# Designing a minibinder against the DosC GGDEF domain

A phenylalanine flanked by tyrosines lies on a strand at this binding site. The target is the GGDEF domain of the *Escherichia coli* diguanylate cyclase DosC, and the binder is a 72-residue minibinder.

Target sequence: TPLSVLIIDVDKFKEINDTWGHNTGDEILRKVSQAFYDNVRSSDYVFRYGGDEFIIVLTEASENETLRTAERIRSRVEKTKLKAANGEDIALSLSIGAAMFNGHPDYERLIQIADEALYIAKRRGRNRVELWKA

Starting binder: QKKNIIFGLNEAEVRFAIVVAIYKALKGKFEEEIKKILKKEKKKSAKRKELLEILDLDEEDRKFIEDVLKEQ

Predicted starting complex, target first:
Amino acid sequence: TPLSVLIIDVDKFKEINDTWGHNTGDEILRKVSQAFYDNVRSSDYVFRYGGDEFIIVLTEASENETLRTAERIRSRVEKTKLKAANGEDIALSLSIGAAMFNGHPDYERLIQIADEALYIAKRRGRNRVELWKA
Amino acid sequence: QKKNIIFGLNEAEVRFAIVVAIYKALKGKFEEEIKKILKKEKKKSAKRKELLEILDLDEEDRKFIEDVLKEQ
């Protein structure tokens, strides 16, 4: 059965908190969490791993399905309207690293590959999905 | 219906939960390797019982994991 992991980081979250305060950061995390909820299945798992990092385990997803799900989440968040207390629009985006399960159950390697893909997504301009290709 | 969106876990608890989720997805495959990983991760997590309830395991999955965790 196909399985994949997404590691997701909210782009520039610290800068947004520093500029607009923690209440705005909390609203961002709520909106991001809703995007995950709306785009994963009951068989999938979403974990919050830190203040602005999330891990999603897609338990029944091919490589193409993994990319489509990750892209739906990214696009949903990119299009999400968020206004600061003073009425200014706050740009919101995610960087996503994805890794396909390769038949070995060692989750540490799977996580490592997804994390490397996330690093690449950030280096290539953020607001993008990168998937490990075997 | 019910979605597995899980907050409030520390890093070790998230790692344990990921192993259990992988086991659930790979059920019937790599059981011996998964047992080794679960035993390794049980040393790192303080909330194993609570995590098993959160992960919405069916009876068969819960029994497998509980049996592995009982072994020394």
């Amino acid at each position: 059965t196909p399985l994949s992991v997404l590691i997701i980081d909210v782009d520039k979250f610290k800068e947004i908190n520093d500029t607009w305060g923690h209440n705005t950061g909390d609203e961002i995390l709520r909106k991001v969490s809703q995007a995950f909820y709306d785009n994963v299945r009951s068989s999938d798992y979403v974990f919050r791993y830190g203040g602005d990092e999330f891990i999603i385990v897609l338990t029944e997803a091919s490589e193409n399905e993994t990319l489509r799900t990750a892209e739906r989440i990214r696009s949903r968040v990119e299009k999400t309207k968020l206004k600061a207390a003073n009425g200014e629009d706050i740009a919101l985006s995610l960087s996503i690293g994805a890794a396909m399960f390769n038949g070995h159950p060692d989750y540490e390697r799977l996580i490592q590959i997804a994390d490397e893909a996330l690093y690449i997504a950030k280096r290539r301009g953020r607001n993008r999905v990168e998937l490990w290709k075997a | 219906q019910k979605k597995n969106i899980i907050f409030g876990l520390n890093e070790a608890e998230v790692r344990f939960a990921i192993v259990v989720a992988i086991y659930k997805a790979l059920k019937g495959k790599f059981e011996e390797e998964i047992k080794k990983i679960l035993k390794k991760e049980k040393k790192k997590s303080a909330k194993r019982k609570e995590l098993l309830e959160i992960l919405d395991l069916d009876e068969e999955d819960r029994k497998f994991i509980e049996d592995v965790l009982k072994e020394q």

All structures and binding effects here are computed, not measured. Each variant is compared with the parent sequence, meaning the best design up to that point.

## Variant 1

Q: Does the E11W, A25N, L55N variant lose affinity for the target?

A: No, predicted affinity is about the same, and the parent sequence stays. In binder helix 1, Trp11 trades a hydrogen bond to target Tyr49 for added contact with Ile55 and Ile111, while Asn25 bonds to the backbone of target Thr1. In helix 3, Asn55 hydrogen-bonds to target Tyr45. Losses, including binder Arg15's salt bridge to target Glu108, may offset these gains.

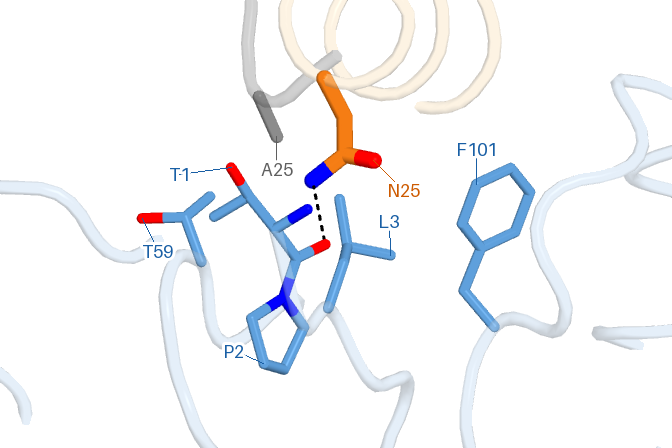
A25N beside target Thr1, Leu3, Thr59 and Phe101, with the old side chain gray, the new one orange and target residues blue. In every panel, a dashed line is a polar contact in that particular model; only those that persist from model to model count as bonds in the text.

## Variant 2

Q: How is the thermodynamic favourability of binding affected by E11I?

A: It is essentially unaffected in the prediction, so the edit is dropped. Binder Ile11 still rests against target Tyr49 but cannot hydrogen-bond to it as glutamate does. Nonpolar contact may roughly compensate.

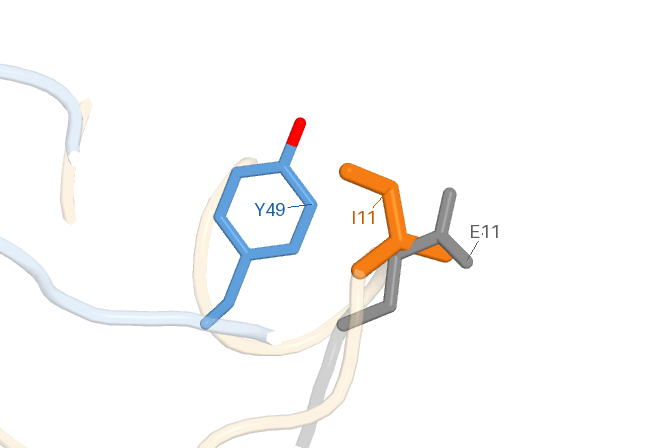
E11I beside target Tyr49.

## Variant 3

Q: Is complex formation with the target favoured or disfavoured by N4G, G8D and A21L?

A: Strongly favoured, by prediction, and this becomes the parent sequence. In binder helix 1, Ala21 reaches only target Tyr45, whereas Leu21 also meets Phe47 and Val57. In the binder's N-terminal loop, Gly4 bonds to target Tyr37 instead of Ser42 and Val46, and Asp8 grazes target Arg48. Fuller coverage of a hydrophobic patch by leucine is a plausible cause, but no edit is tested alone.

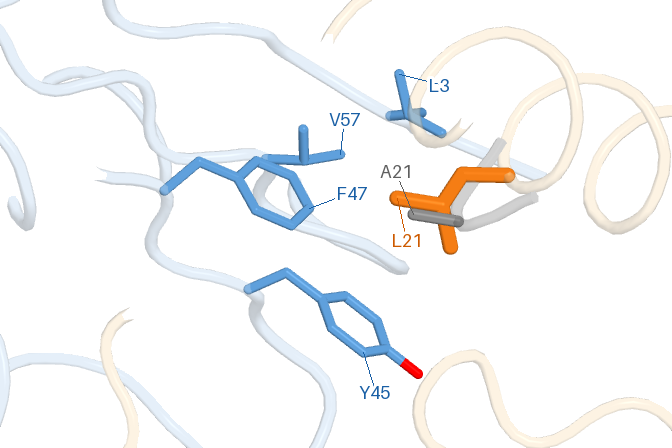
A21L among target Leu3, Tyr45, Phe47 and Val57.

## Variant 4

Q: Does the G4F, L9Y, E33T variant lose affinity for the target?

A: No, modelled affinity is preserved, and the parent sequence stands. Binder Phe4 exchanges a backbone bond to target Tyr37 for contact with Tyr45. In the same loop, Tyr9 keeps leucine's contact with target Phe47 and its backbone bond to Arg48. Thr33 in binder helix 2 still meets target Pro105, so the replacements largely repeat existing roles.

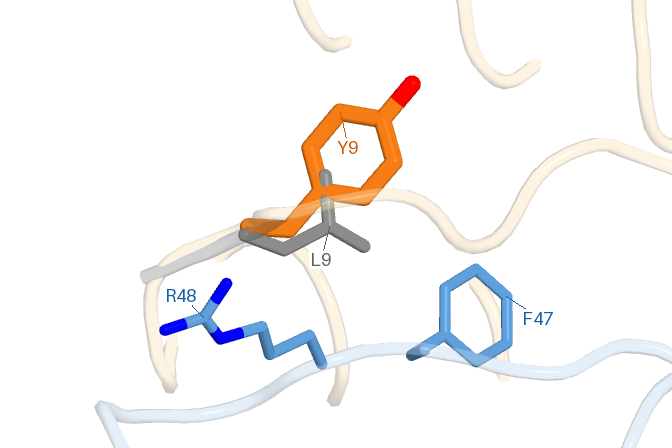
L9Y next to target Phe47 and Arg48.

## Variant 5

Q: How does I5K affect the thermodynamic favourability of binding?

A: It is computed to stay about level, and the edit is not kept. Both isoleucine and lysine at this binder loop position only skim target Tyr37 and Val46, so there is probably little to lose.

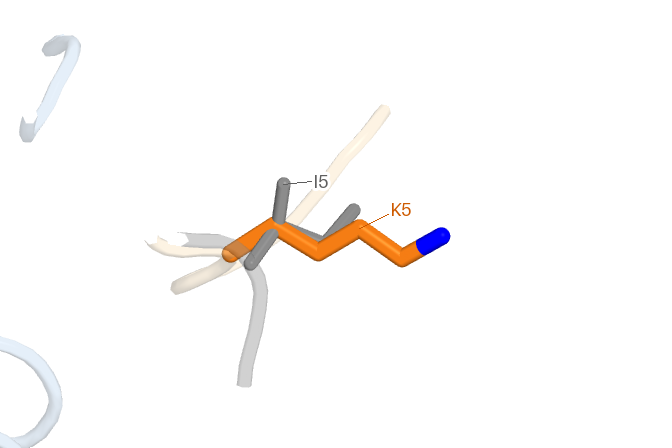
I5K, with no target residue near enough to be drawn.

## Variant 6

Q: Is complex formation favoured or disfavoured by K3F?

A: Slightly disfavoured in the prediction, so the binder keeps Lys3. Lysine touches target Tyr37, and phenylalanine adds Val40, Arg41 and Ser42. However, binder Ile6 loses its packing against target Ser33 and Val46, suggesting that the loop's rearrangement costs more than the ring gains.

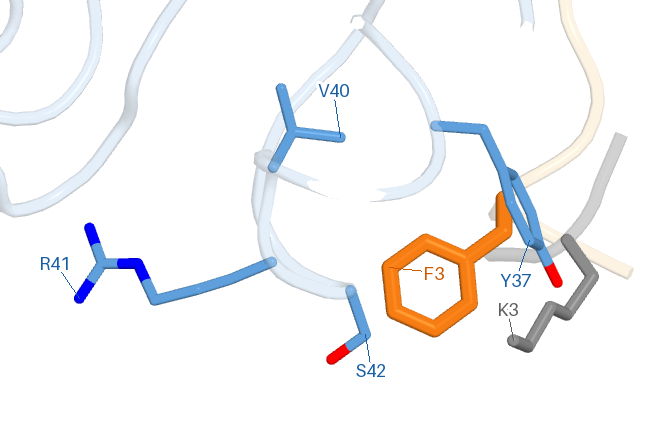
K3F with target Tyr37, Val40, Arg41 and Ser42.

## Variant 7

Q: Does E11I, made in the current parent sequence, cost affinity for the target?

A: No, it gains a little predicted affinity and is carried forward. Both side chains lie against target Tyr49, but here binder Glu11 has no hydrogen bond to give up, unlike in variant 2. That may be why a nonpolar neighbour for the ring now helps, although the binder's N-terminal contacts also shift.

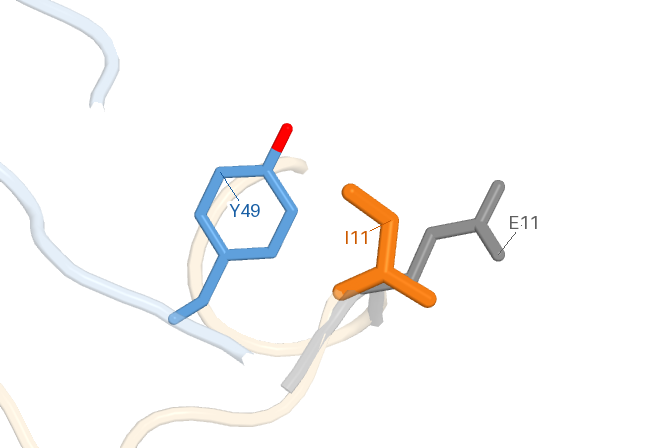
E11I against target Tyr49.

## Variant 8

Q: How is the thermodynamic favourability of binding affected by K27T?

A: It is predicted to be about the same, and the edit is left behind. Neither side chain at this binder loop position makes lasting contact with the target, which fits the result.

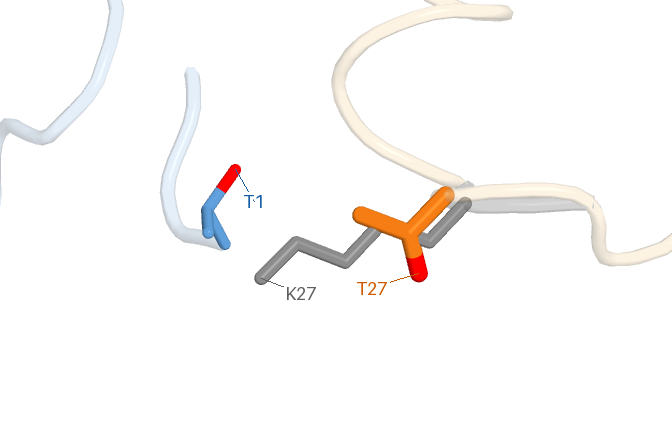
K27T near target Thr1.

## Variant 9

Q: Is complex formation favoured or disfavoured by Q1D, K2N and V14I?

A: Slightly disfavoured, as modelled, and none is kept. At the binder's tip, Asp1 brushes target Ser42, while Asn2 leaves target Tyr37 for Tyr45 and a hydrogen bond to the Asp44 backbone. In binder helix 1, Ile14 adds target Ile55 to valine's contacts with Phe47 and Tyr49. Leaving Tyr37 may matter, but the effects are entangled.

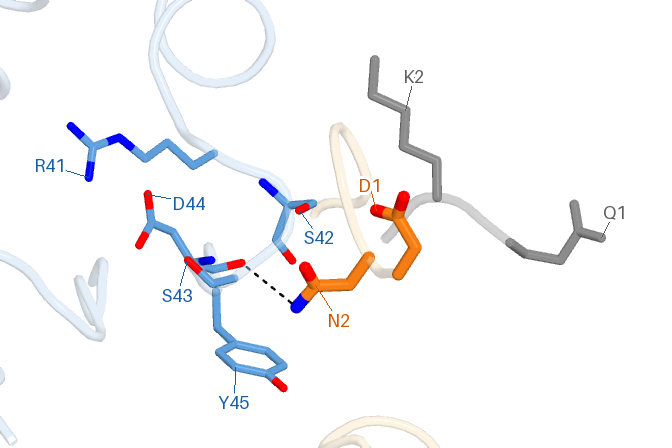
K2N and Q1D by target Arg41 through Tyr45, with the old binder laid onto the new pose.

## Variant 10

Q: Does the E41W variant lose affinity for the target?

A: No, it gains predicted affinity and becomes the parent sequence. Glu41 in binder helix 2 hydrogen-bonds to target Tyr107 but sits close to the like-charged target Glu108. Tryptophan gives up the bond while staying against Tyr107. Relief of repulsion and a broad aromatic surface probably both contribute. Binder Val14 and Arg15 also gain contact with target Ile55 and Ile111, respectively.

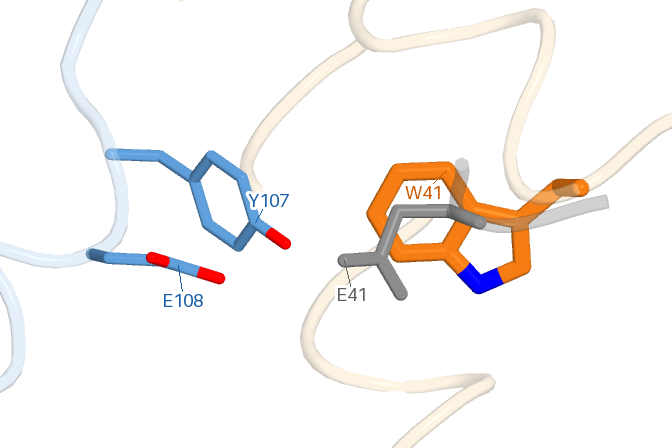
E41W beside target Tyr107 and Glu108.

## Variant 11

Q: How do K3Y, I6Y and I34V affect the thermodynamic favourability of binding?

A: It goes down sharply in the prediction, and the parent sequence stays. Binder Tyr3 loses lysine's hydrogen bond to the target Ser42 backbone and only grazes Tyr45. Binder Tyr6 retains backbone bonds to target Val46 and Arg48 and contact with Phe47. In helix 2, the shorter Val34 scarcely reaches target Pro105. Several contacts loosen together, so no single edit can be blamed.

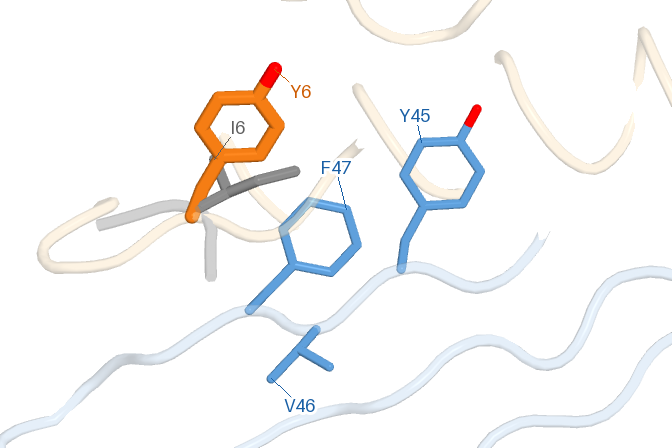
I6Y alongside target Tyr45, Val46 and Phe47.

## Variant 12

Q: Is complex formation favoured or disfavoured by L21F, A25H and W41I?

A: Strongly disfavoured, by prediction, so all are discarded. Binder Phe21 gains target Leu3 and Thr59 but loses Phe47. Binder His25 fits closer than alanine to target Thr1, Leu3 and Phe101, bonding to the Thr1 backbone. Binder Ile41 loses target Tyr107 and just skims Glu108. The lost contacts with aromatic rings may outweigh the additions, though their separate costs are unknown.

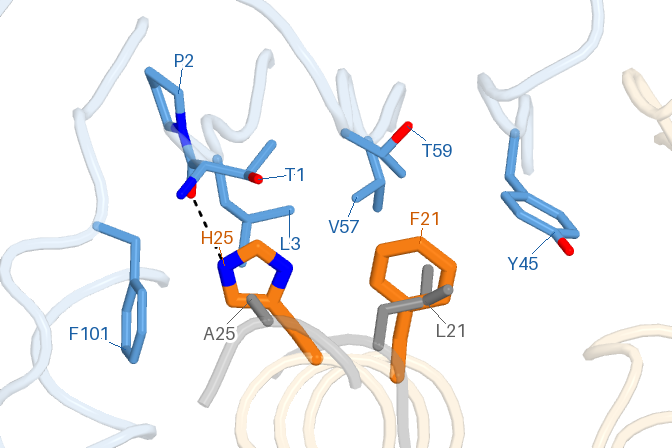
L21F and A25H among target Thr1, Leu3, Tyr45, Val57, Thr59 and Phe101.

## Variant 13

Q: Does I5K, made in the current parent sequence, cost affinity for the target?

A: Yes, a little predicted affinity is lost, and the binder keeps Ile5. Unlike in variant 5, this isoleucine now sits against target Ser33 and Val46, so lysine's faint contact with Tyr37 and Val46 is plausibly a step back. Binder Ile6 also loses its backbone bonds to target Val46 and Arg48.

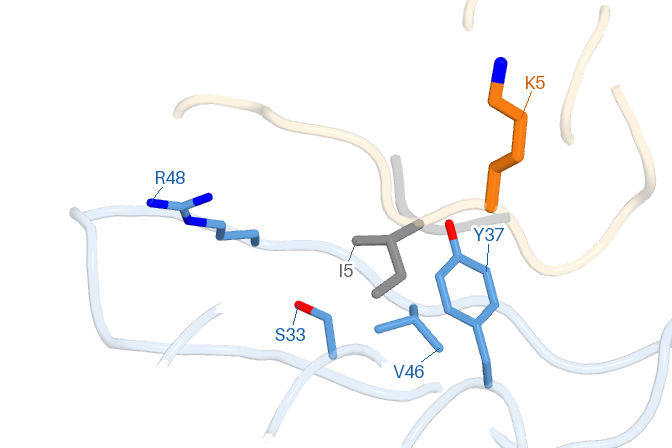
I5K with target Ser33, Tyr37, Val46 and Arg48.

## Variant 14

Q: How is the thermodynamic favourability of binding affected by K2Y, I5A and F7E?

A: It is computed to go down, and the edits are dropped. In the binder loop, Tyr2 stays on target Tyr37 and adds hydrogen bonds to Gln34 and Asp38. Ala5 moves from target Ser33 and Val46 to Tyr37, and Glu7 bonds to that tyrosine while still touching target Arg48. The added bonds do not explain the decline; losing hydrophobic bulk might.

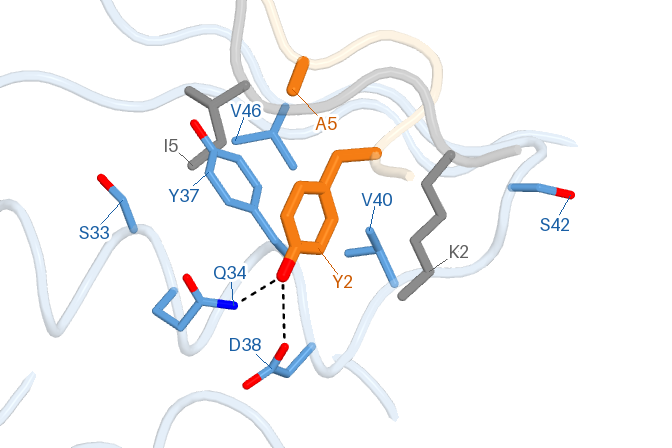
K2Y and I5A near target Ser33, Gln34, Tyr37, Asp38 and Val46.

## Variant 15

Q: Is complex formation favoured or disfavoured by R15W?

A: Neither; predicted formation is about the same, and the parent sequence stands. In binder helix 1, Trp15 keeps arginine's contacts with target Tyr107 and Ile111 and adds Ile55. Arginine's long side chain may already cover this surface adequately.

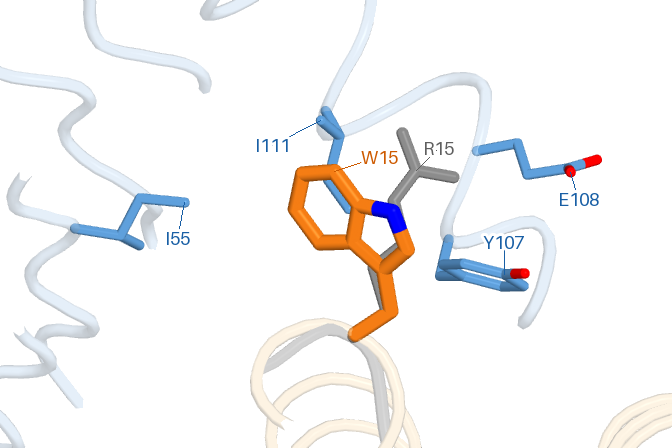
R15W among target Ile55, Tyr107, Glu108 and Ile111.

## Variant 16

Q: Does the K2N variant lose affinity for the target?

A: Yes, predicted affinity is lost, so the binder retains Lys2. Lysine lies against target Tyr37, which the shorter asparagine hardly reaches, and binder Arg15 also loses target Ile111. Together with variant 9, this suggests that a side chain long enough to cover Tyr37 is useful here.

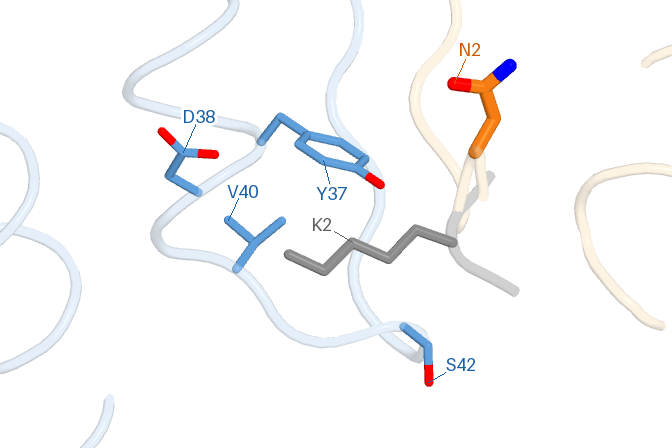
K2N near target Tyr37, Asp38, Val40 and Ser42.

## What this target wants

The best design is variant 10, which carries N4G, G8D, E11I, A21L and E41W and is predicted to bind far better than the start, with a confidently modelled interface.

Final binder: QKKGIIFDLNIAEVRFAIVVLIYKALKGKFEEEIKKILKKWKKKSAKRKELLEILDLDEEDRKFIEDVLKEQ

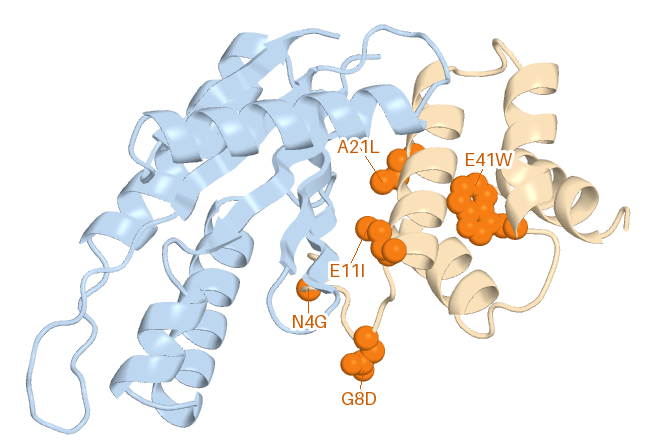
The final complex, with the target pale blue, the binder pale orange and side chains that differ from the start as orange spheres.

The predictions favour nonpolar cover for target Tyr45, Phe47, Tyr49, Ile55 and Val57, supplied by Ile11, Val14, Ala17 and Leu21 of binder helix 1. Ile11's benefit is slight and depends on context, and Leu21's is seen only alongside other edits. Against target Tyr107, they favour a large, uncharged aromatic at binder position 41. Nearby, binder Leu26, Phe30, Ile34 and Ile37 give target Pro105 hydrophobic company.

They also favour an N-terminal loop that pairs with the target strand, with the binder's Ile6 backbone bonded to target Val46 and Arg48. Lysines suit binder positions 2 and 3, and isoleucine suits position 5.

The predictions argue against an acidic residue beside target Glu108 and against asparagine at binder position 2, and mildly against phenylalanine at 3 or lysine at a well-packed position 5. Combinations that pull away from target Phe47 and Tyr107, or from Ser42 and Pro105, fare worst. Extra bulk or hydrogen bonds alone do not reliably improve predicted binding.